Side-chain swaps in a minibinder against HycA

The target is the formate hydrogenlyase regulator HycA: MTISELSVKAEFIADRHRRLQSQWHTYCNTLVQAITLSKYKLHHAISCEPEEGLSFYLFDHFIIRVVQAPDFNCHTIHYRLETRDGKESALIASAELDHKGMLDGQIANQDRPAVLEHYLSKIGKIYDCLYEAIEKDRPLEIADFAPDCAGLVLA

The starting design is a 63-residue minibinder: NSIDPKGRRILRLIVGHAEHEFIIEEGSKTVTIEILNFDTGQESRVRVYAEEYESFVANLLRN

Predicted structure:
């Protein structure tokens, strides 16, 4: 492999990484803005740090984390539910965001109404579980409501 | 709004039915964005890297 051939490959790798990170930032900005401009109360209190992805606080007790998977060139976005005390967490859903800005292959990540609808479809079961537990006067534990949520515990 | 002798600036912007305050401190790595939604009364705080807040604003104004 010549230095010229290596340089071409390095440029491709760097460009693809830059594009993916740019699309992640666009998604984060679009989603935050979709929630903060919404006419409807979702009871999402937002307090987000740039290093930690997005954090949406629910009802003084839960946090929805929206994070980019840490692996290099990974398209996966994770939607996690955590307790505010940090003792429990679970993966609720995942989505794919590619370097072209397509969310789950169908939604442009800058389309604010579509991104909001997609987000609500990913996390809507949290509201379903909370509503049912409260209606039945039962406490909610992350491990008790979704089989896919069981087995993740914060250290 | 307030002005701090150490270079703190506050930019206010109304987009849609929400007020955004951008709190920009000289030397800080981040810009704090405080948002009040007039329709819901919800208050939000978003912190972005200082080099990225203009992109946040551009995205906000585009949509």
């Amino acid at each position: 492999m010549t230095i010229s051939e290596l340089s071409v490959k390095a440029e491709f790798i760097a460009d693809r990484h830059r594009r993916l990170q740019s699309q992640w930032h666009t998604y984060c900005n679009t989603l935050v803005q979709a929630i903060t401009l919404s006419k409807y109360k979702l009871h999402h209190a937002i307090s987000c740090e740039p290093e930690e992805g997005l954090s949406f606080y629910l009802f003084d007790h839960f946090i929805i984390r929206v994070v980019q998977a840490p692996d290099f060139n990974c398209h996966t976005i994770h939607y996690r539910l955590e307790t505010r005390d940090g003792k429990e967490s679970a993966l609720i859903a995942s989505a794919e965001l590619d370097h072209k800005g397509m969310l789950d292959g169908q939604i442009a990540n800058q389309d604010r109404p579509a991104v909001l609808e997609h987000y609500l479809s990913k996390i809507g079961k949290i509201y379903d579980c909370l509503y049912e537990a409260i209606e039945k006067d039962r406490p909610l534990e992350i491990a008790d409501f979704a089989p896919d949520c069981a087995g993740l515990v914060l250290a | 709004n307030s002005i701090d002798p150490k270079g703190r600036r506050i930019l206010r912007l109304i987009v849609g039915h929400a007020e955004h305050e951008f709190i920009i401190e000289e030397g800080s790595k981040t810009v704090t964005i405080e948002i009040l939604n007039f329709d819901t009364g919800q208050e939000s705080r978003v912190r972005v890297y200082a080099e990225e807040y203009e992109s946040f604003v551009a995205n906000l104004l585009r949509n």

The site combines a strand edge with a helix face. Binder Arg45 and Arg47 form backbone hydrogen bonds along the HycA strand carrying Ile46 and Cys48, while binder Phe56 and Leu60 lie against the target helix around Gln33. None of these binders has been made or assayed; structures and binding effects alike are computed. Each design alters the best so far, called the working design, and swaps are always in the binder.

Methionine in place of Val15, with tryptophan in place of Asp39, is predicted to weaken binding. Position 15 still only grazes target Leu37, and position 39 still rests on target Lys39. Losing a negative charge beside that lysine may be the cost, though the swaps cannot be separated. Neither is kept.

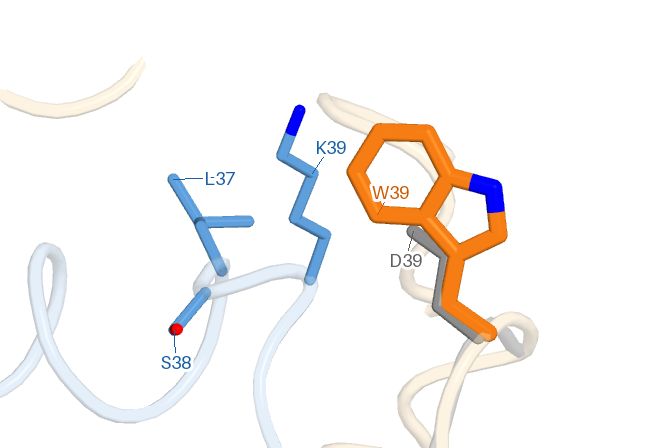
Tryptophan in place of Asp39 near target Leu37, Ser38 and Lys39, with the old side chain gray, the new one orange and target residues blue. Each close-up shows one of several predicted models, with close polar atoms joined by dashes; the description keeps to bonds found in a majority of the models.

In silico, phenylalanine in place of Gln42 and glutamine in place of Asn63 should leave affinity about the same. The ring packs against target Lys41 and His43, where Gln42 only skimmed the surface, but position 63 loses target Arg112. Gain and loss may cancel, and the working design stands.

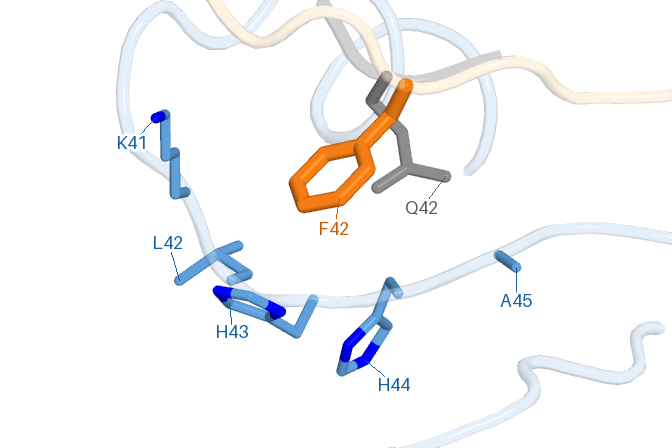
Phenylalanine in place of Gln42, beside target Lys41 through Ala45.

Isoleucine in place of Val46 and tyrosine in place of Phe56: predicted binding holds roughly steady. Binder Ile46 sits more closely against target Val32 and Cys48, while the tyrosine keeps target Asn29 and Gln33 but loses Val32. These conservative swaps seem tolerated together, but are not adopted.

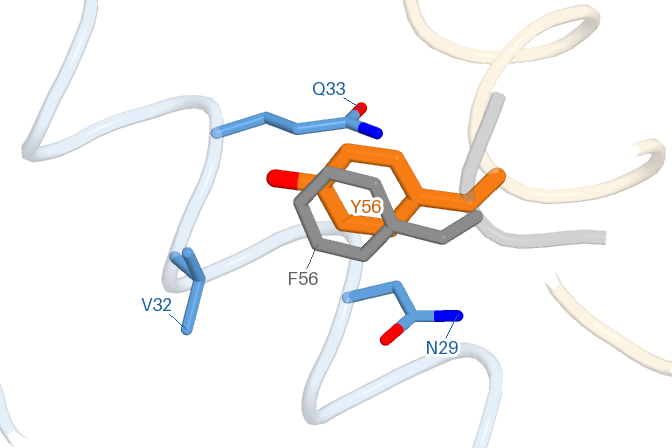
Tyrosine in place of Phe56, with target Asn29, Val32 and Gln33.

The design with phenylalanine in place of both Tyr49 and Leu60 is expected to bind far less avidly and is discarded. Tyr49 lay against target Pro50 and Glu51, and Leu60 against target Gln33. The variant cannot be placed reliably on HycA, so no new contacts explain the loss.

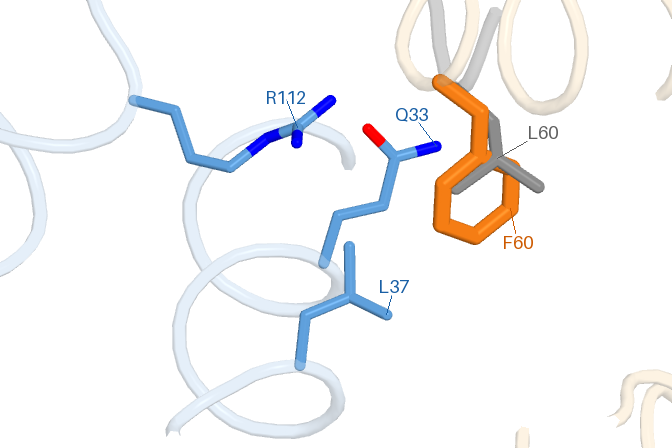
Phenylalanine in place of Leu60, with target Gln33, Leu37 and Arg112.

With valine in place of Ala18 and histidine in place of Leu60, the binder is predicted to hold HycA far less firmly. Ala18 only brushed target Thr36 and Leu37, and the new binding geometry is again uncertain. This rejected pair shares the loss of Leu60 with the previous one, which casts suspicion on that change without isolating it.

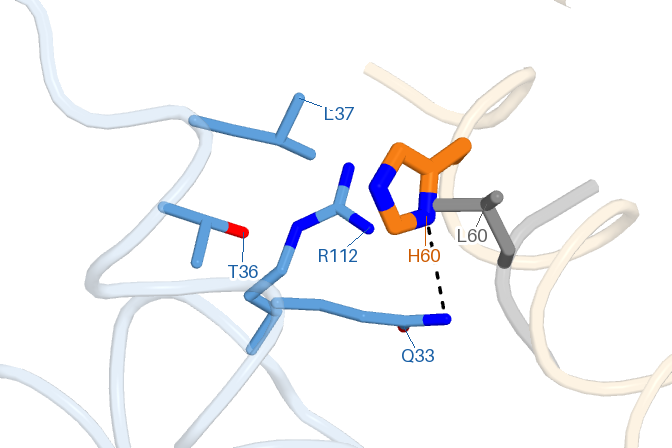
Histidine in place of Leu60, with target Gln33, Thr36, Leu37 and Arg112.

Tryptophan in place of His20 is predicted to favor complex formation. The histidine scarcely reached target Leu37, whereas the larger indole covers Gln33, Thr36 and Leu37 on the target helix. Binder Ser44 gains a hydrogen bond to the target strand and binder Val46 packs more closely, although binder Ile35 loses its packing and Asn37 its hydrogen bonds. Burying more of the helix plausibly outweighs those losses, and Trp20 enters the working design.

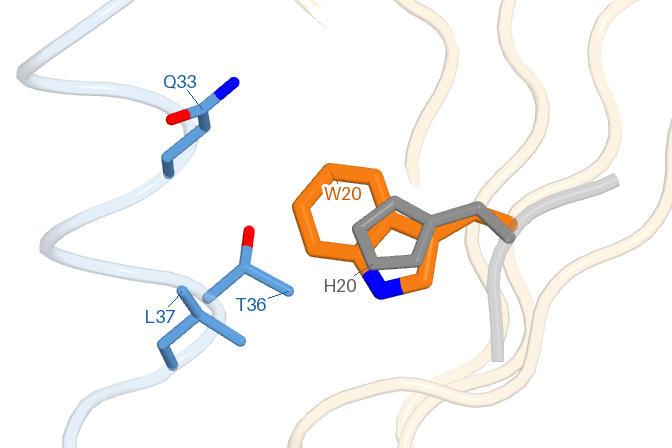
Tryptophan in place of His20, with target Gln33, Thr36 and Leu37.

Leucine in place of Thr40, with isoleucine in place of Gln42, strengthens modelled binding. Position 40 extends its packing from target Lys41 to His43, and position 42 from target His43 to His44 and Ala45. Nonpolar side chains probably suit the histidine ring faces and the lysine's hydrocarbon stem. Both swaps are carried forward and share the credit.

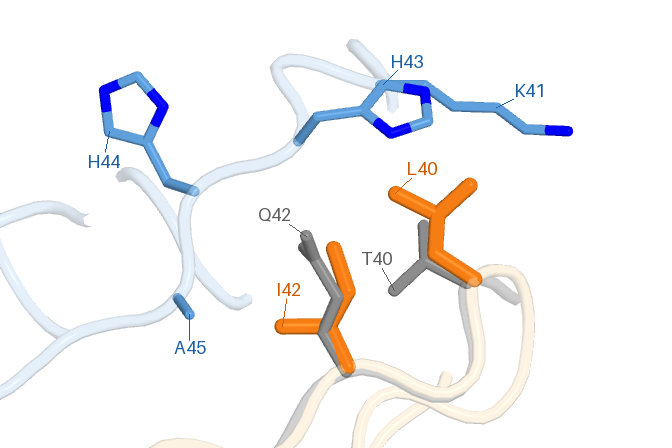
Leucine in place of Thr40 and isoleucine in place of Gln42, with target Lys41, His43, His44 and Ala45.

In silico, isoleucine in place of Glu52 and histidine in place of Phe56 should lower affinity sharply. Glu52 formed hydrogen bonds with target His25 and Asn29, which an isoleucine side chain cannot make, and histidine offers target Asn29 and Gln33 a smaller, more polar ring. Either could matter, but no dependable model of the complex emerges. Both are dropped.

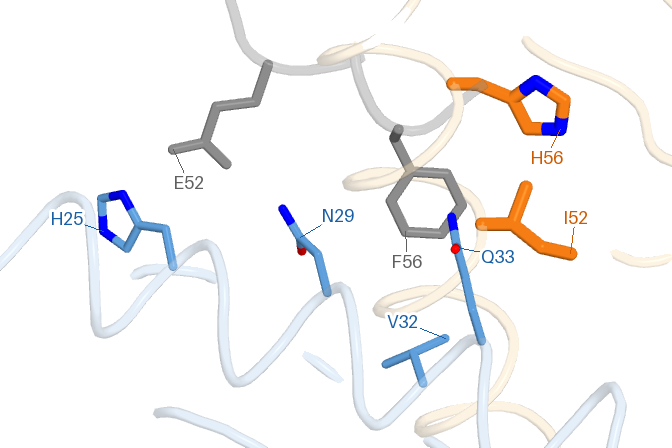
Isoleucine in place of Glu52 and histidine in place of Phe56, laid onto the earlier design's pose beside target His25, Asn29, Val32 and Gln33.

Tryptophan in place of Arg45 and leucine in place of Tyr49: computed binding stays about level. Position 45 keeps its hydrogen bonds to target Ile46 and Cys48, presumably because they run between backbones. Leucine meets target His25 and Pro50 as the tyrosine did. The working design is unchanged.

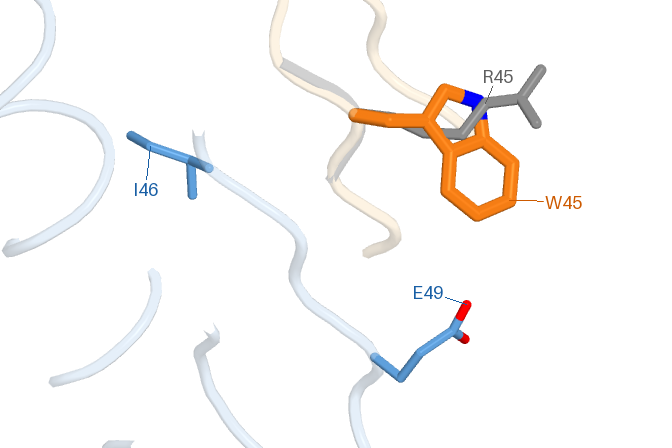
Tryptophan in place of Arg45, with target Ile46 and Glu49.

The design with histidine in place of Asn37 and serine in place of Val46 is expected to bind less avidly. Histidine gains packing against target Thr36, but serine gives up most of the valine's contact with target Val32, Ile46 and Cys48. A small polar group probably covers this hydrophobic patch poorly, and the pair is set aside.

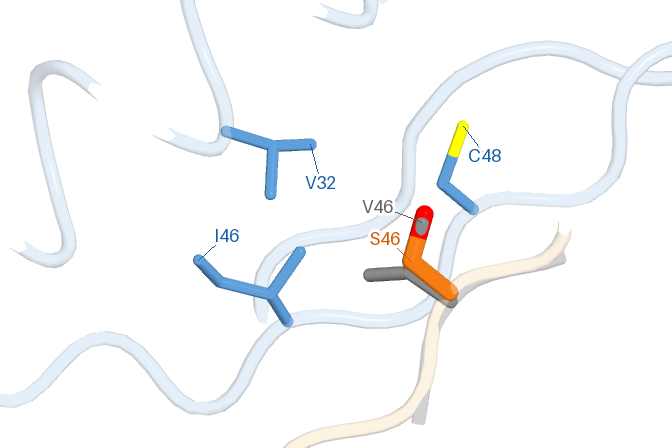
Serine in place of Val46, with target Val32, Ile46 and Cys48.

With proline in place of Leu60, the binder is predicted to hold HycA much less firmly. Leucine nestled against target Gln33 and Leu37, which proline hardly reaches. Proline also lacks a backbone amide hydrogen and may distort the binder's helix. Here the loss belongs to position 60 alone, and leucine stays.

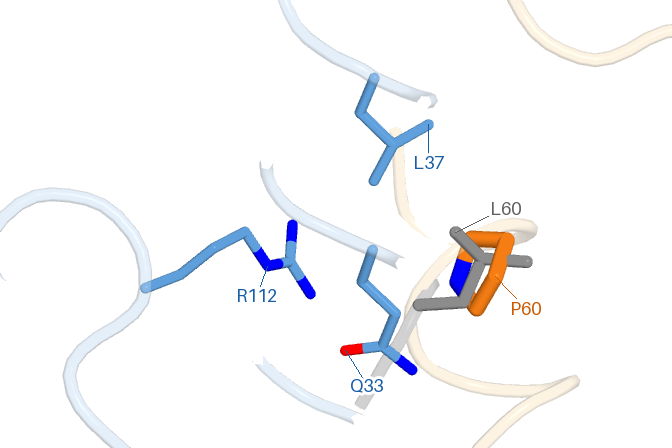
Proline in place of Leu60, with target Gln33, Leu37 and Arg112.

Leucine in place of Phe38, with isoleucine in place of Val48, is expected to favor complex formation. The contacts do not explain why: before and after, position 38 has no persistent target partner and position 48 only skims target Asn29 and Pro50. Both swaps join the working design.

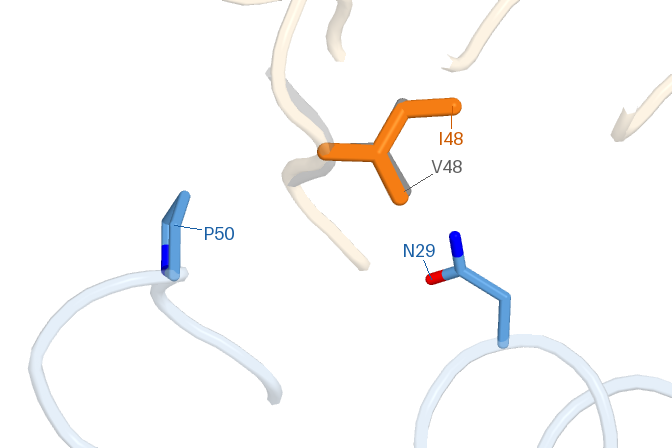
Isoleucine in place of Val48, with target Asn29 and Pro50.

Glutamine in place of Arg45, with lysine in place of Leu60, greatly weakens predicted binding. The strand pairing survives. Lysine keeps target Gln33 and finds hydrogen bonds to target Gln110 and Arg112, but abandons Leu37. Since position 45 appeared tolerant earlier, a charge at the leucine's nonpolar contact is the likelier cause. Neither swap is retained.

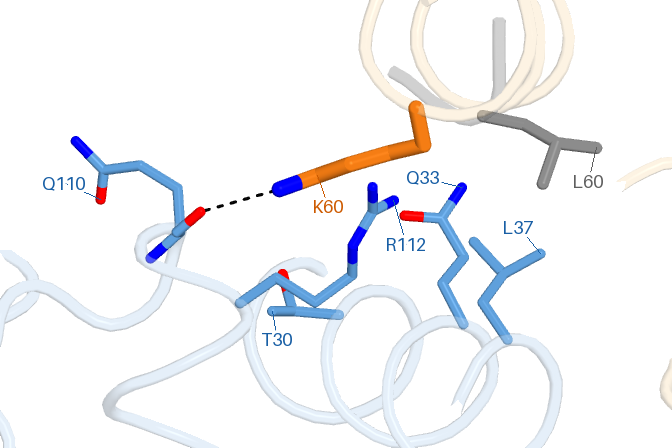
Lysine in place of Leu60, with target Thr30, Gln33, Leu37, Gln110 and Arg112.

In silico, glutamine in place of Ile35 and lysine in place of Arg62 should lower affinity greatly. Glutamine turns a faint contact with target Thr36 into packing and a hydrogen bond, and the lysine just reaches target Arg112, but binder Trp20 loses target Leu37. A polar group may disturb the packing nearby, although the contacts hardly account for so large a drop. The pair is rejected.

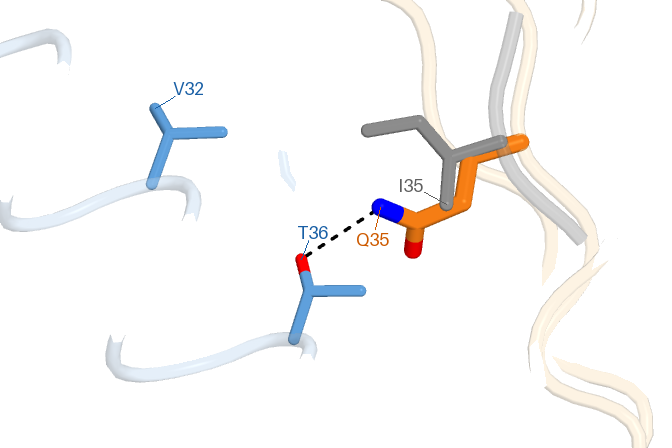
Glutamine in place of Ile35, with target Val32 and Thr36.

Phenylalanine in place of Ile48 and glutamate in place of Leu60: modelled binding deteriorates severely. The ring settles against target Cys28, Asn29, Val32 and Cys48, while binder Phe56 loses its contact with target Asn29, perhaps through crowding. Glutamate trades packing against target Gln33 and Leu37 for a salt bridge to Arg112. The new contacts apparently fail to compensate, and neither swap is kept.

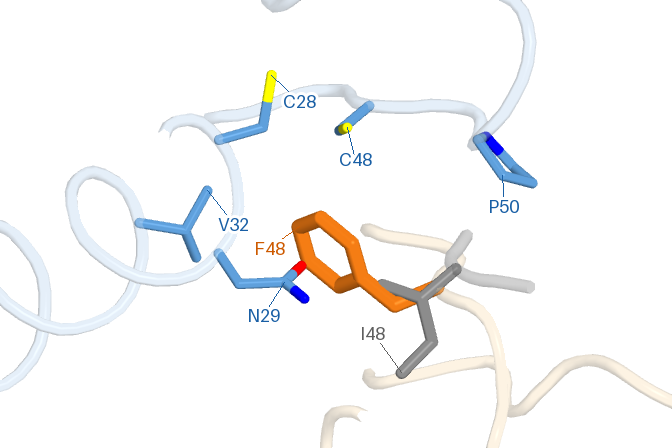
Phenylalanine in place of Ile48, with target Cys28, Asn29, Val32 and Cys48.

The design with methionine in place of Phe56 is expected to bind far less avidly. Methionine preserves the contacts with target Asn29 and Gln33, but binder Leu60 slips off that glutamine. With tyrosine tolerated and histidine part of a large loss, a rigid six-membered ring may be what seats this helix. Phe56 remains.

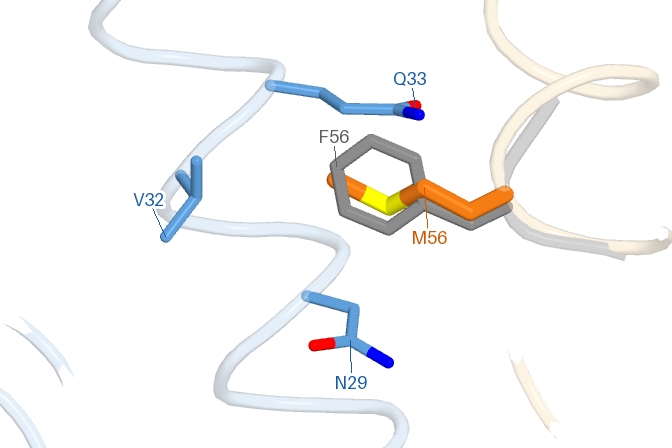
Methionine in place of Phe56, with target Asn29, Val32 and Gln33.

The best design overall carries Trp20, Leu38, Leu40, Ile42 and Ile48. Its interface is modelled with confidence, and it is predicted to bind far better than the start.

Its sequence is: NSIDPKGRRILRLIVGHAEWEFIIEEGSKTVTIEILNLDLGIESRVRIYAEEYESFVANLLRN

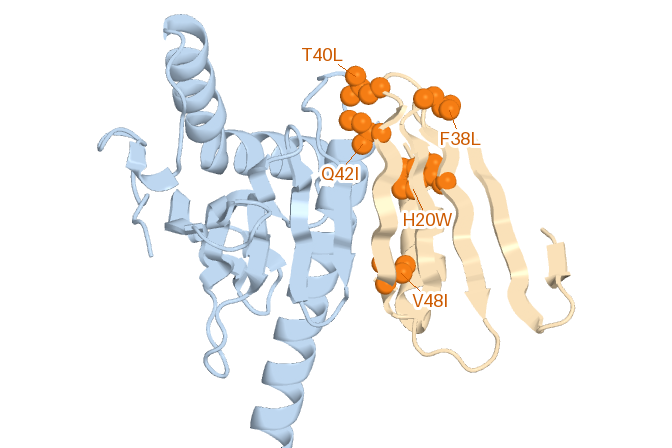
The final complex, with HycA pale blue, the binder pale orange and side chains that differ from the start as orange spheres.

Along the HycA strand, the predictions favor backbone pairing through binder positions 45 and 47, where the side chain at 45 appears flexible in identity and Arg47 adds a salt bridge to target Glu49. They also favor nonpolar cover nearby: valine or isoleucine at binder position 46, and Leu40 with Ile42 over the target stretch from Lys41 to Ala45. Binder Leu38 and Ile48 help as a pair, for reasons that remain unclear.

Against the target helix, the predictions favor tryptophan at binder position 20, phenylalanine or tyrosine at 56, and leucine at 60, with binder Glu52 supplying hydrogen bonds. They argue directly against methionine at 56 and proline at 60. Less certainly, because the swaps came in pairs, they discourage polar residues at 35 and 46 and aromatic or charged residues at 60, even where a new hydrogen bond or salt bridge appears.